Q: What surface of PanM, the aspartate 1-decarboxylase autocleavage activator from Neiella, does this antibody Fv cover?
Target: MRLSVQPLQQITPALCQDLAKLPLPEGVDDIESWLQEQQSDVWLATFNAKYIGLLLLSSRQQQLHIDWLVVREATRRRGVGRYLLEQAIAAYPDKETVVAGKDGAIPQLQQYGFLTALGFSDQGHGRWLKAW
Starting Fv: VH: EVKLHQSGAELVNPGASVKISCKAPGYTDDDILVEWVKQRPGHGLEWIGEIDISFDMINYNEKFKDKATFTADTSSNTAYMQLSSLTSDDSAVYYCAKDDIRYWGQGTTVTVSS VL: DIELTQSPSSMYASLGERVTITCKASQDVDNYLNWFQQKPGKSPKTLIYHSDILADGVPSRFSGSGSGQDYSLIISSLEFEDMGIYYCLQGHFFTLTFGGGTKLELK

Backbone model:
């Protein structure tokens, strides 16, 4: 499969150009600086040398938190979001769960059935949980 | 209803190249993914590949990577497929399609003379 | 590549009959499955996309269902204009494949 997932290793002009075409959090105007200042772990999905997905994960005790998750709209519904998340969380063997939605509205996570399809359960109060 | 417009039929010699165009309607959607499909007489449908016009991402079916070349003009929302080194096996109707193959072009018949 | 097996490859049916066409994938395609109708000399027409969403302008007698590896196209009451060839397509990840087609003829 030409689709791959890896953590951010080097910030390049190609990466910044591709990310500029994805929905990013409000207030991001300099992608290079934003990535350099990022406290979250940055995970990238690539296909044919293009960055088509971005996942930001932060660690809190035995939990991961999704701070941002986005996939390029034109190729959405191809399984990229699930693959990105599953490959990324496999790199954290000491974690037991991942939480979404609690720290703000992430637009693509609000779409009908997206979190359920990824194996999340609604915990109420905008909090969604996936355990493994 | 969205309609894709393809260039007209082609009659060509073996070994030549042809370039087929596929134009989306004039709307301002920056997120345009075009699929290319082959249909030979008496055969089913074969996916050739796809191009994301505004993202310049190209994805070929491995079977066609040495046969087809995709390009696009983002200012006119037009995708192109060039077929090279034509043989009789390339005689077919070629379709473009859009939005997860929801909307189809009218087809372009390519006939390679024997 | 993901293989799609359509059944039946051809069939005869009477007007008003309920028709079911199936498409079995060699692996889970996560509902990324479309259905098309093609009449002689015409380009294909999309009927159903994403497993069960009816395309604009398609009569409500058409419906789609399924998940995982097993999908169906249903025509609740066959009309004369429904004759033609029906194809399924899967779009999981970045290798798209079509089924072999099902030819539907009037009995």
């Amino acid at each position: 499969m030409r689709l791959s997932v890896q953590p951010l290793q080097q910030i390049t002009p190609a990466l910044c150009q591709d990310l500029a075409k994805l929905p990013l959090p409000e207030g991001v105007d300099d992608i290079e600086s934003w990535l350099q200042e990022q406290q979250s772990d940055v995970w990238l999905a690539t296909f044919n040398a293009k960055y088509i997905g971005l996942l930001l994960l932060s660690s809190r005790q035995q939990q991961l938190h999704i701070d941002w998750l986005v996939v390029r709209e034109a190729t959405r519904r191809r399984g990229v979001g699930r693959y990105l998340l599953e490959q990324a969380i496999a790199a954290y063997p000491d974690k037991e769960t991942v939480v979404a939605g609690k720290d703000g509205a992430i637009p693509q996570l609000q779409q009908y059935g997206f979190l359920t399809a990824l194996g999340f359960s609604d915990q109420g109060h905008g909090r969604w949980l996936k355990a493994w | 209803e969205v309609k894709l417009h393809q260039s007209g039929a082609e009659l060509v010699n073996p070994g030549a190249s042809v370039k087929i165009s596929c134009k989306a309607p004039g709307y301002t959607d920056d997120d345009i993914l075009v699929e290319w499909v082959k249909q030979r007489p008496g055969h089913g449908l074969e996916w050739i590949g796809e191009i994301d016009i505004s993202f310049d991402m190209i994805n070929y079916n491995e079977k066609f990577k040495d046969k087809a070349t995709f390009t696009a003009d983002t200012s006119s929302n037009t995708a192109y497929m060039q077929l090279s080194s034509l043989t009789s096996d390339d005689s077919a109707v070629y379709y473009c399609a859009k939005d997860d193959i929801r909307y189809w072009g009218q087809g372009t018949t390519v006939t390679v003379s024997s | 590549d993901i293989e799609l097996t359509q059944s039946p490859s051809s069939m005869y049916a009477s007007l008003g009959e309920r028709v079911t066409i199936t498409c079995k994938a060699s692996q889970d395609v996560d509902n990324y499955l479309n259905w098309f109708q093609q009449k002689p000399g015409k380009s294909p027409k999309t009927l159903i996309y994403h497993s069960d969403i009816l395309a604009d302008g398609v009569p409500s007698r058409f419906s789609g269902s399924g998940s995982g590896q097993d999908y169906s196209l249903i025509i609740s009451s066959l009309e004369f204009e429904d004759m033609g060839i029906y194809y399924c397509l899967q779009g999981h990840f970045f290798t798209l494949t079509f089924g072999g087609g099902t030819k539907l003829e009037l009995k």

A: It covers an arginine-rich target loop, R72 to G79, along with nearby helix and strand residues such as K21, F47 and I52. The heavy chain (HC) and light chain (LC) are each numbered sequentially, not by an antibody scheme. All structures and binding outcomes here are predictions from modeling, not measurements.

Q: What happens with HC D31V and HC D52Y together?

A: In the parent, meaning the best design so far, both aspartates form salt bridges with target R72, and D31 also lies against target E73. The variant scores far below the parent and has no reliable pose. Removing both negative charges beside an arginine is a plausible cause, though neither substitution can be blamed individually.

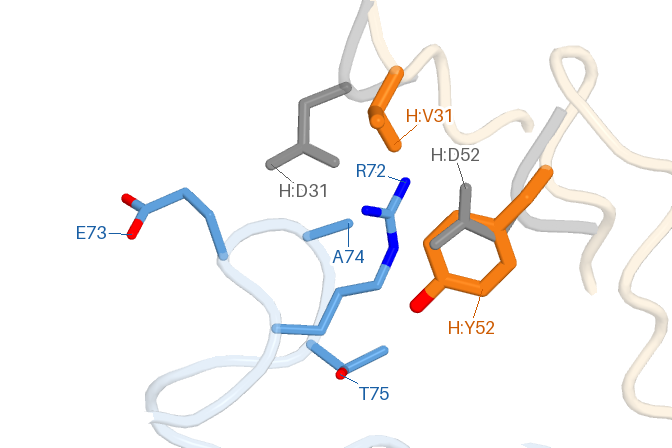
HC D31V and D52Y are overlaid on the parent's pose near target R72 and E73, with old side chains gray, new ones orange and target residues blue. Throughout, dashed lines are the polar contacts of just the one model drawn; a bond that most other predictions lack is treated as absent in the text.

Q: And LC F94H?

A: F94, in CDR-L3, sits against a largely nonpolar patch of target F47, I52, T75 and V80. The substitution is predicted to weaken binding. The pose shifts, H94 only grazes target M1, R2 and N48, and HC E50 trades target R78 for R2. Histidine is probably too polar to hold the patch.

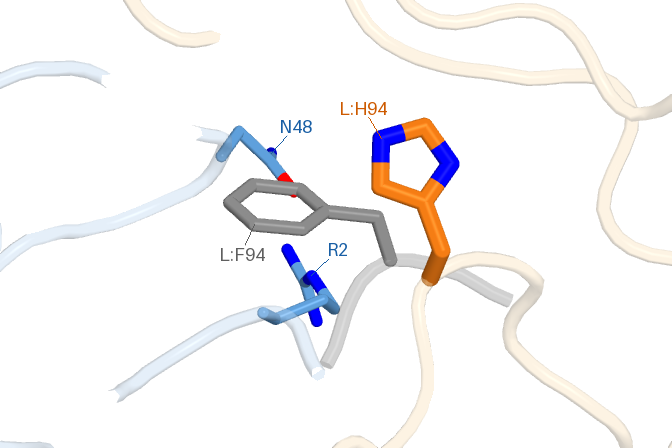
LC F94H is shown near target R2 and N48, with the parent overlaid on the new pose.

Q: How about HC D31E with LC F94Y?

A: D31 pairs with target R72, while F94 covers that nonpolar patch. Predicted binding weakens sharply, and no dependable pose emerges. A longer acid might crowd target E73, or a hydroxyl might be unwelcome in the patch, but the two effects cannot be separated.

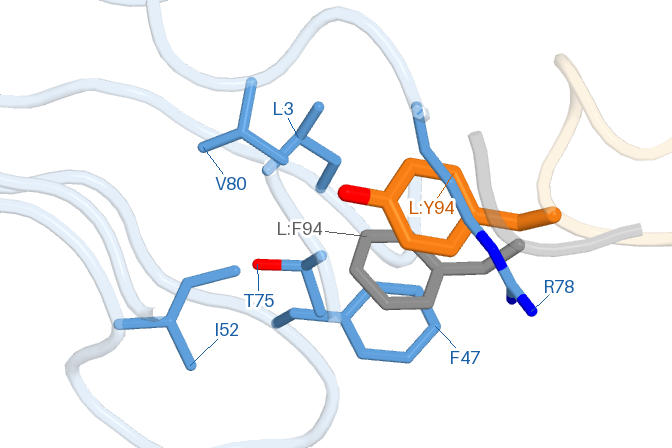
LC F94Y is shown with target residues including F47, I52, T75 and V80.

Q: What does LC F94W do?

A: It replaces the same ring on target F47, I52, T75 and V80. This variant scores about level with the parent, which stays. Tryptophan keeps those contacts and reaches target R78, although HC F55 loses some packing. The patch seems to accept a larger ring that remains mostly hydrophobic.

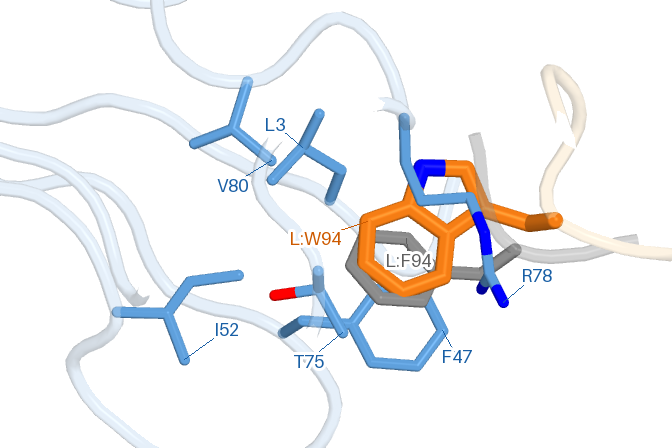
LC F94W is shown among target F47, I52, T75, R78 and V80.

Q: What about HC F55Y?

A: F55, in CDR-H2, nestles among target D18, K21, K50 and R72, and its backbone hydrogen-bonds to K50. Tyrosine here is predicted to weaken binding. It hydrogen-bonds to the backbone of target D18 and Y51, but the K50 contacts disappear, as does the bond from HC S54 to target R72. Accommodating the hydroxyl may cost more than its new bonds return.

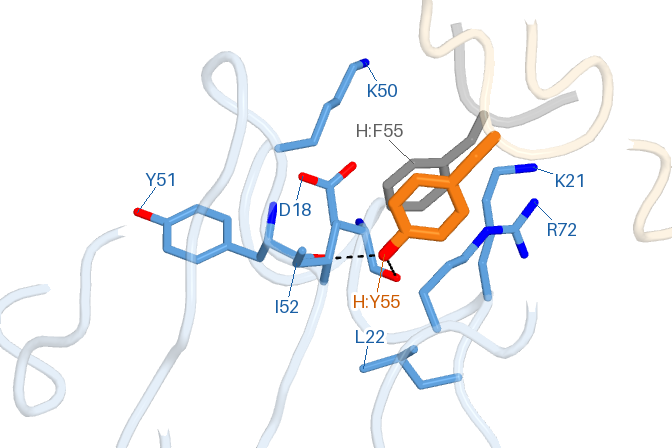
HC F55Y is shown with target D18, K21, K50, Y51 and R72.

Q: And HC S54D?

A: S54 hydrogen-bonds to target R72 and, through its own backbone, to target K21. Predicted binding is essentially unchanged, so serine stays. Aspartate keeps the K21 bond and forms a salt bridge with R72. That arginine already has acidic partners, so another may add little.

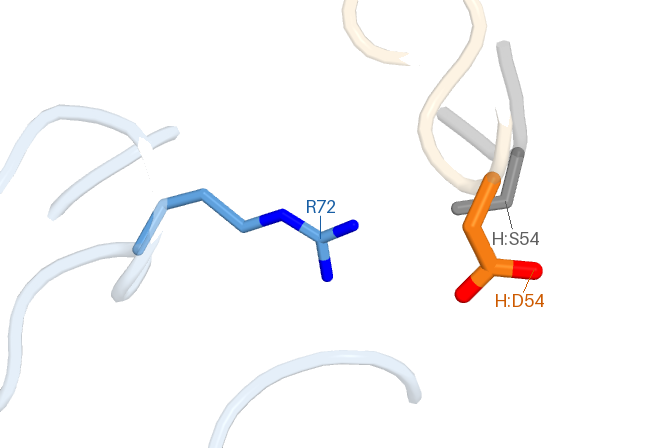
HC S54D is shown beside target R72.

Q: What if HC S54M accompanies LC Y32D?

A: S54 bonds to target K21 and R72, while Y32 lies along target R77, R78 and G79 and hydrogen-bonds to the G79 backbone. The pair scores below the parent. M54 rests on K21 but loses R72, and D32 touches only R77. Losing the ring's broad contact may matter, though methionine could share the cost.

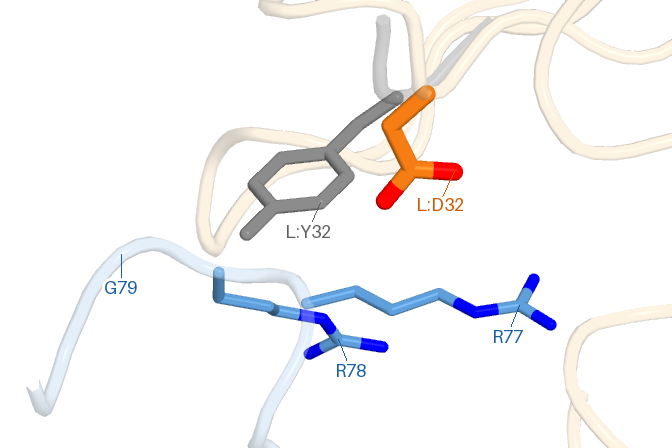
LC Y32D is shown against target R77, R78 and G79.

Q: How does HC D52G fare with HC F55Y?

A: D52 makes a salt bridge with target R72, and F55 lies between that arginine and target D18, K21 and K50. The variant falls far below the parent, with no trustworthy pose. F55Y alone does less harm, which suggests that losing the aspartate, or introducing a flexible glycine, adds to the damage.

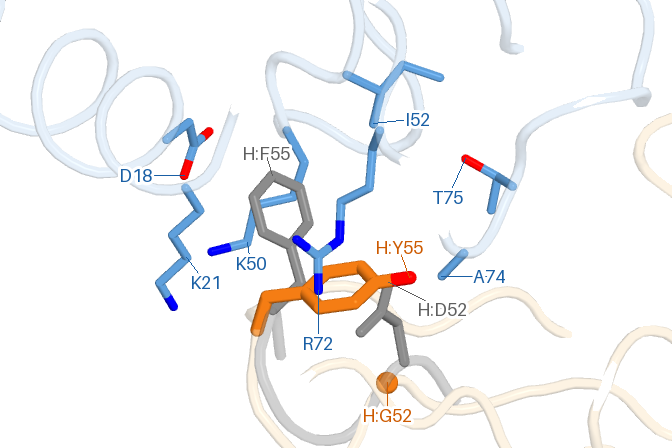
HC D52G and F55Y are overlaid on the parent's pose near target D18, K21, K50 and R72.

Q: What about LC G91F?

A: G91, in CDR-L3, makes only glancing contact with target R78. The substitution is predicted to strengthen binding, and this variant becomes the parent. The new ring packs against R78, probably filling space that glycine leaves empty. Arginine's long chain and flat charged end both suit an aromatic neighbor.

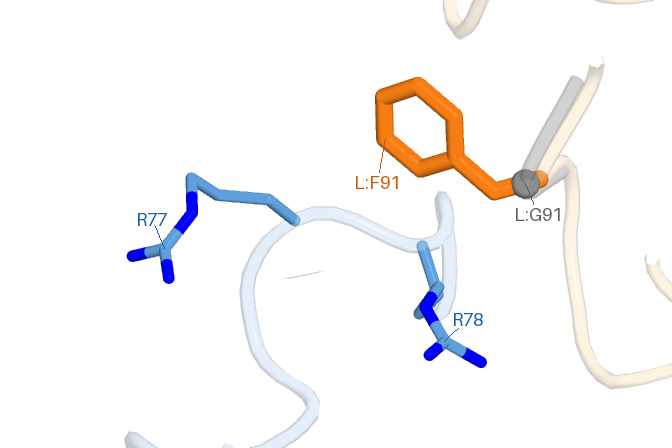
LC G91F is shown beside target R77 and R78.

Q: And HC D31N with HC D100N?

A: In the current parent, D31 lies against target E73, close to its like charge. D100, in CDR-H3, touches target R78 and forms a salt bridge with it. The variant scores above the parent, and both substitutions carry forward.

N31 hydrogen-bonds to target R72 and contacts E73 and A74, while N100 bonds to target R78 and the R76 backbone. HC D30 gains a salt bridge with target K21, though LC F91 loses its packing on R78. The amides may relieve repulsion while preserving hydrogen bonds, but neither can take sole credit.

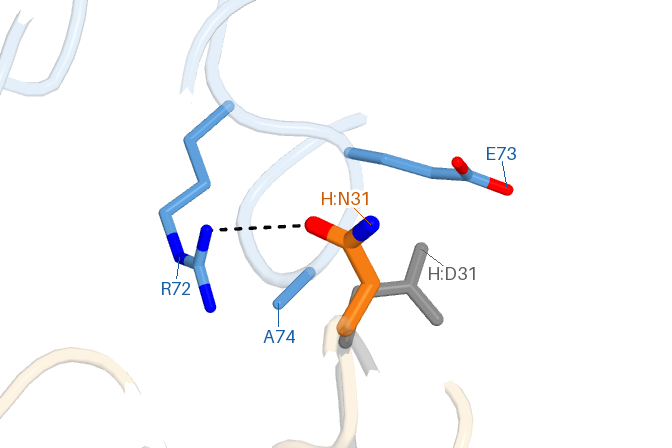
HC D31N is shown with target R72, E73 and A74.

Q: What does HC E35D do?

A: E35, beside CDR-H1, forms a salt bridge with target R78. Shortening it makes no appreciable difference to predicted binding, and the parent stays. D35 keeps the bridge, so either length of acid appears able to reach.

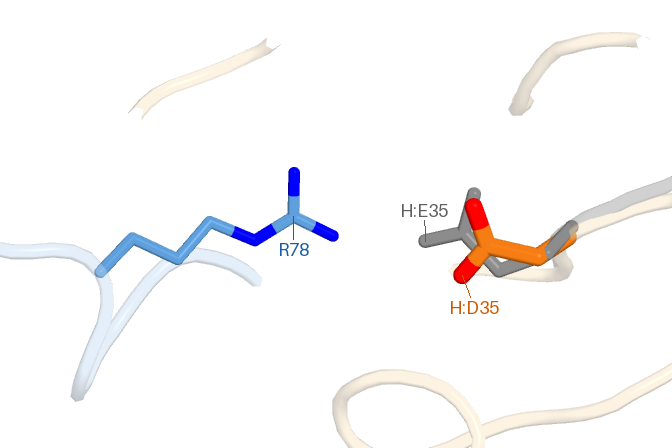
HC E35D is shown beside target R78.

Q: How about HC S54G with HC F55L?

A: S54 hydrogen-bonds to target R72, and F55 now contacts target D18, K21, K50, I52 and R72. The pair scores roughly even with the parent and is not kept. G54 bonds to K21 through its backbone, while L55 retains D18, K50 and R72. In this combination, a nonpolar side chain seems sufficient, without the ring or the neighboring hydroxyl.

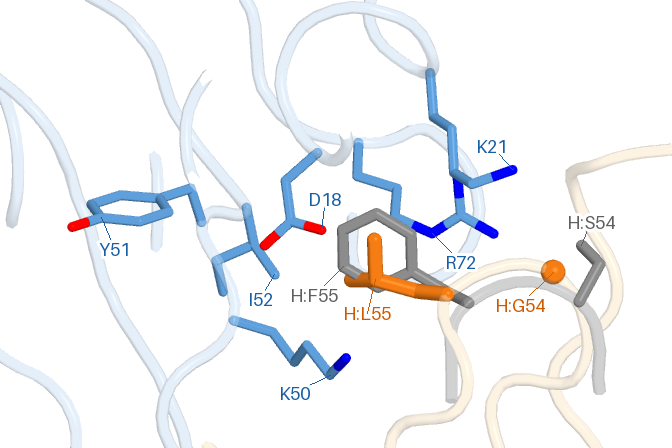
HC S54G and F55L are shown with target D18, K21, K50 and R72.

Q: What happens with HC D52W and HC D56R?

A: D52 holds target R72 through a salt bridge, whereas D56 only brushes target K50. Together they are predicted to weaken binding greatly. W52 rests on target A74 and T75 and bonds to the A74 backbone, but the bridge is gone, as is the bond from HC S54 to R72. R56 still hardly reaches K50. The lost bridge is the likelier cause, although added positive charge near this basic surface could contribute.

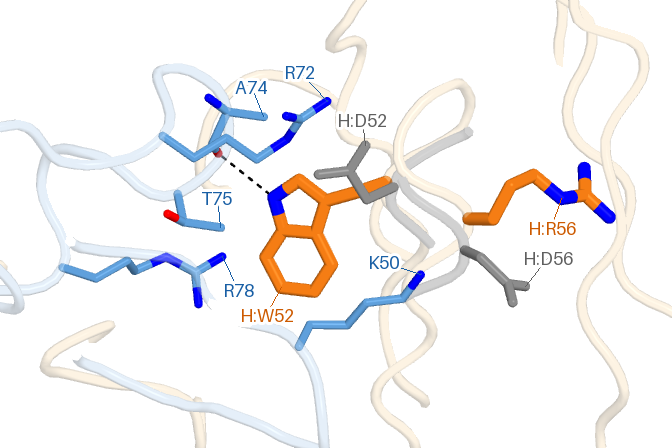
HC D52W and D56R are shown with target K50, R72, A74 and T75.

Q: And HC F55D?

A: F55 fills the space among target D18, K21, K50, I52 and R72. Aspartate scores below the parent. It forms salt bridges with K21 and R72 but gives up the packing, while HC D30 loses its bonds to both residues and HC N31 loses its bond to R72. The new charge seems to compete for partners already engaged.

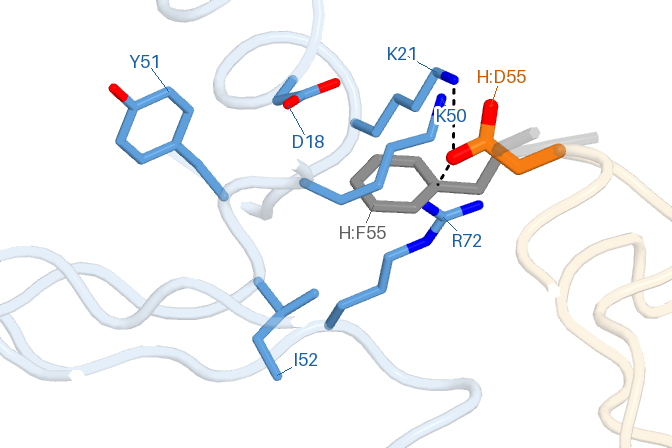
HC F55D is shown with target D18, K21, K50 and R72.

Q: Which design comes out best overall?

A: It carries LC G91F, HC D31N and HC D100N. It scores far above the starting design, with a confidently predicted interface.
Final Fv: VH: EVKLHQSGAELVNPGASVKISCKAPGYTDDNILVEWVKQRPGHGLEWIGEIDISFDMINYNEKFKDKATFTADTSSNTAYMQLSSLTSDDSAVYYCAKDNIRYWGQGTTVTVSS VL: DIELTQSPSSMYASLGERVTITCKASQDVDNYLNWFQQKPGKSPKTLIYHSDILADGVPSRFSGSGSGQDYSLIISSLEFEDMGIYYCLQFHFFTLTFGGGTKLELK

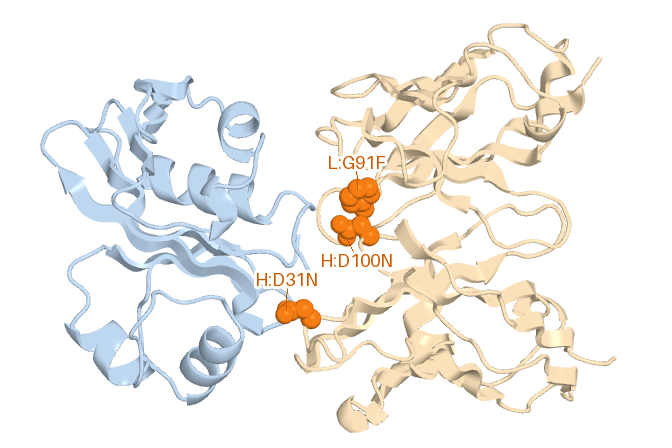
The final complex shows the target in pale blue, the binder in pale orange and the side chains changed from the start as orange spheres.

Q: What does this target want from a binder?

A: The predictions favor well-placed acids facing its arginines: HC D52 at target R72, and HC E35 and E50 at target R78, with aspartate also acceptable at HC 35. Every variant replacing D52 scores far lower, though each carries another substitution. More negative charge is not automatically useful, since asparagines at HC 31 and 100 are favored as a pair and an acid at HC 54 brings no clear gain.

They also favor nonpolar packing: phenylalanine or tryptophan at LC 94 over target F47, I52 and V80, and phenylalanine at HC 55, where leucine is tolerated alongside HC S54G. Phenylalanine is preferred to glycine at LC 91, although its contact with target R78 does not persist in the final model. LC Y32 and F93 line the target loop around G79 and look worth retaining. The predictions argue against histidine at LC 94, tyrosine or aspartate at HC 55, and generally against trading close packing for extra polar bonds.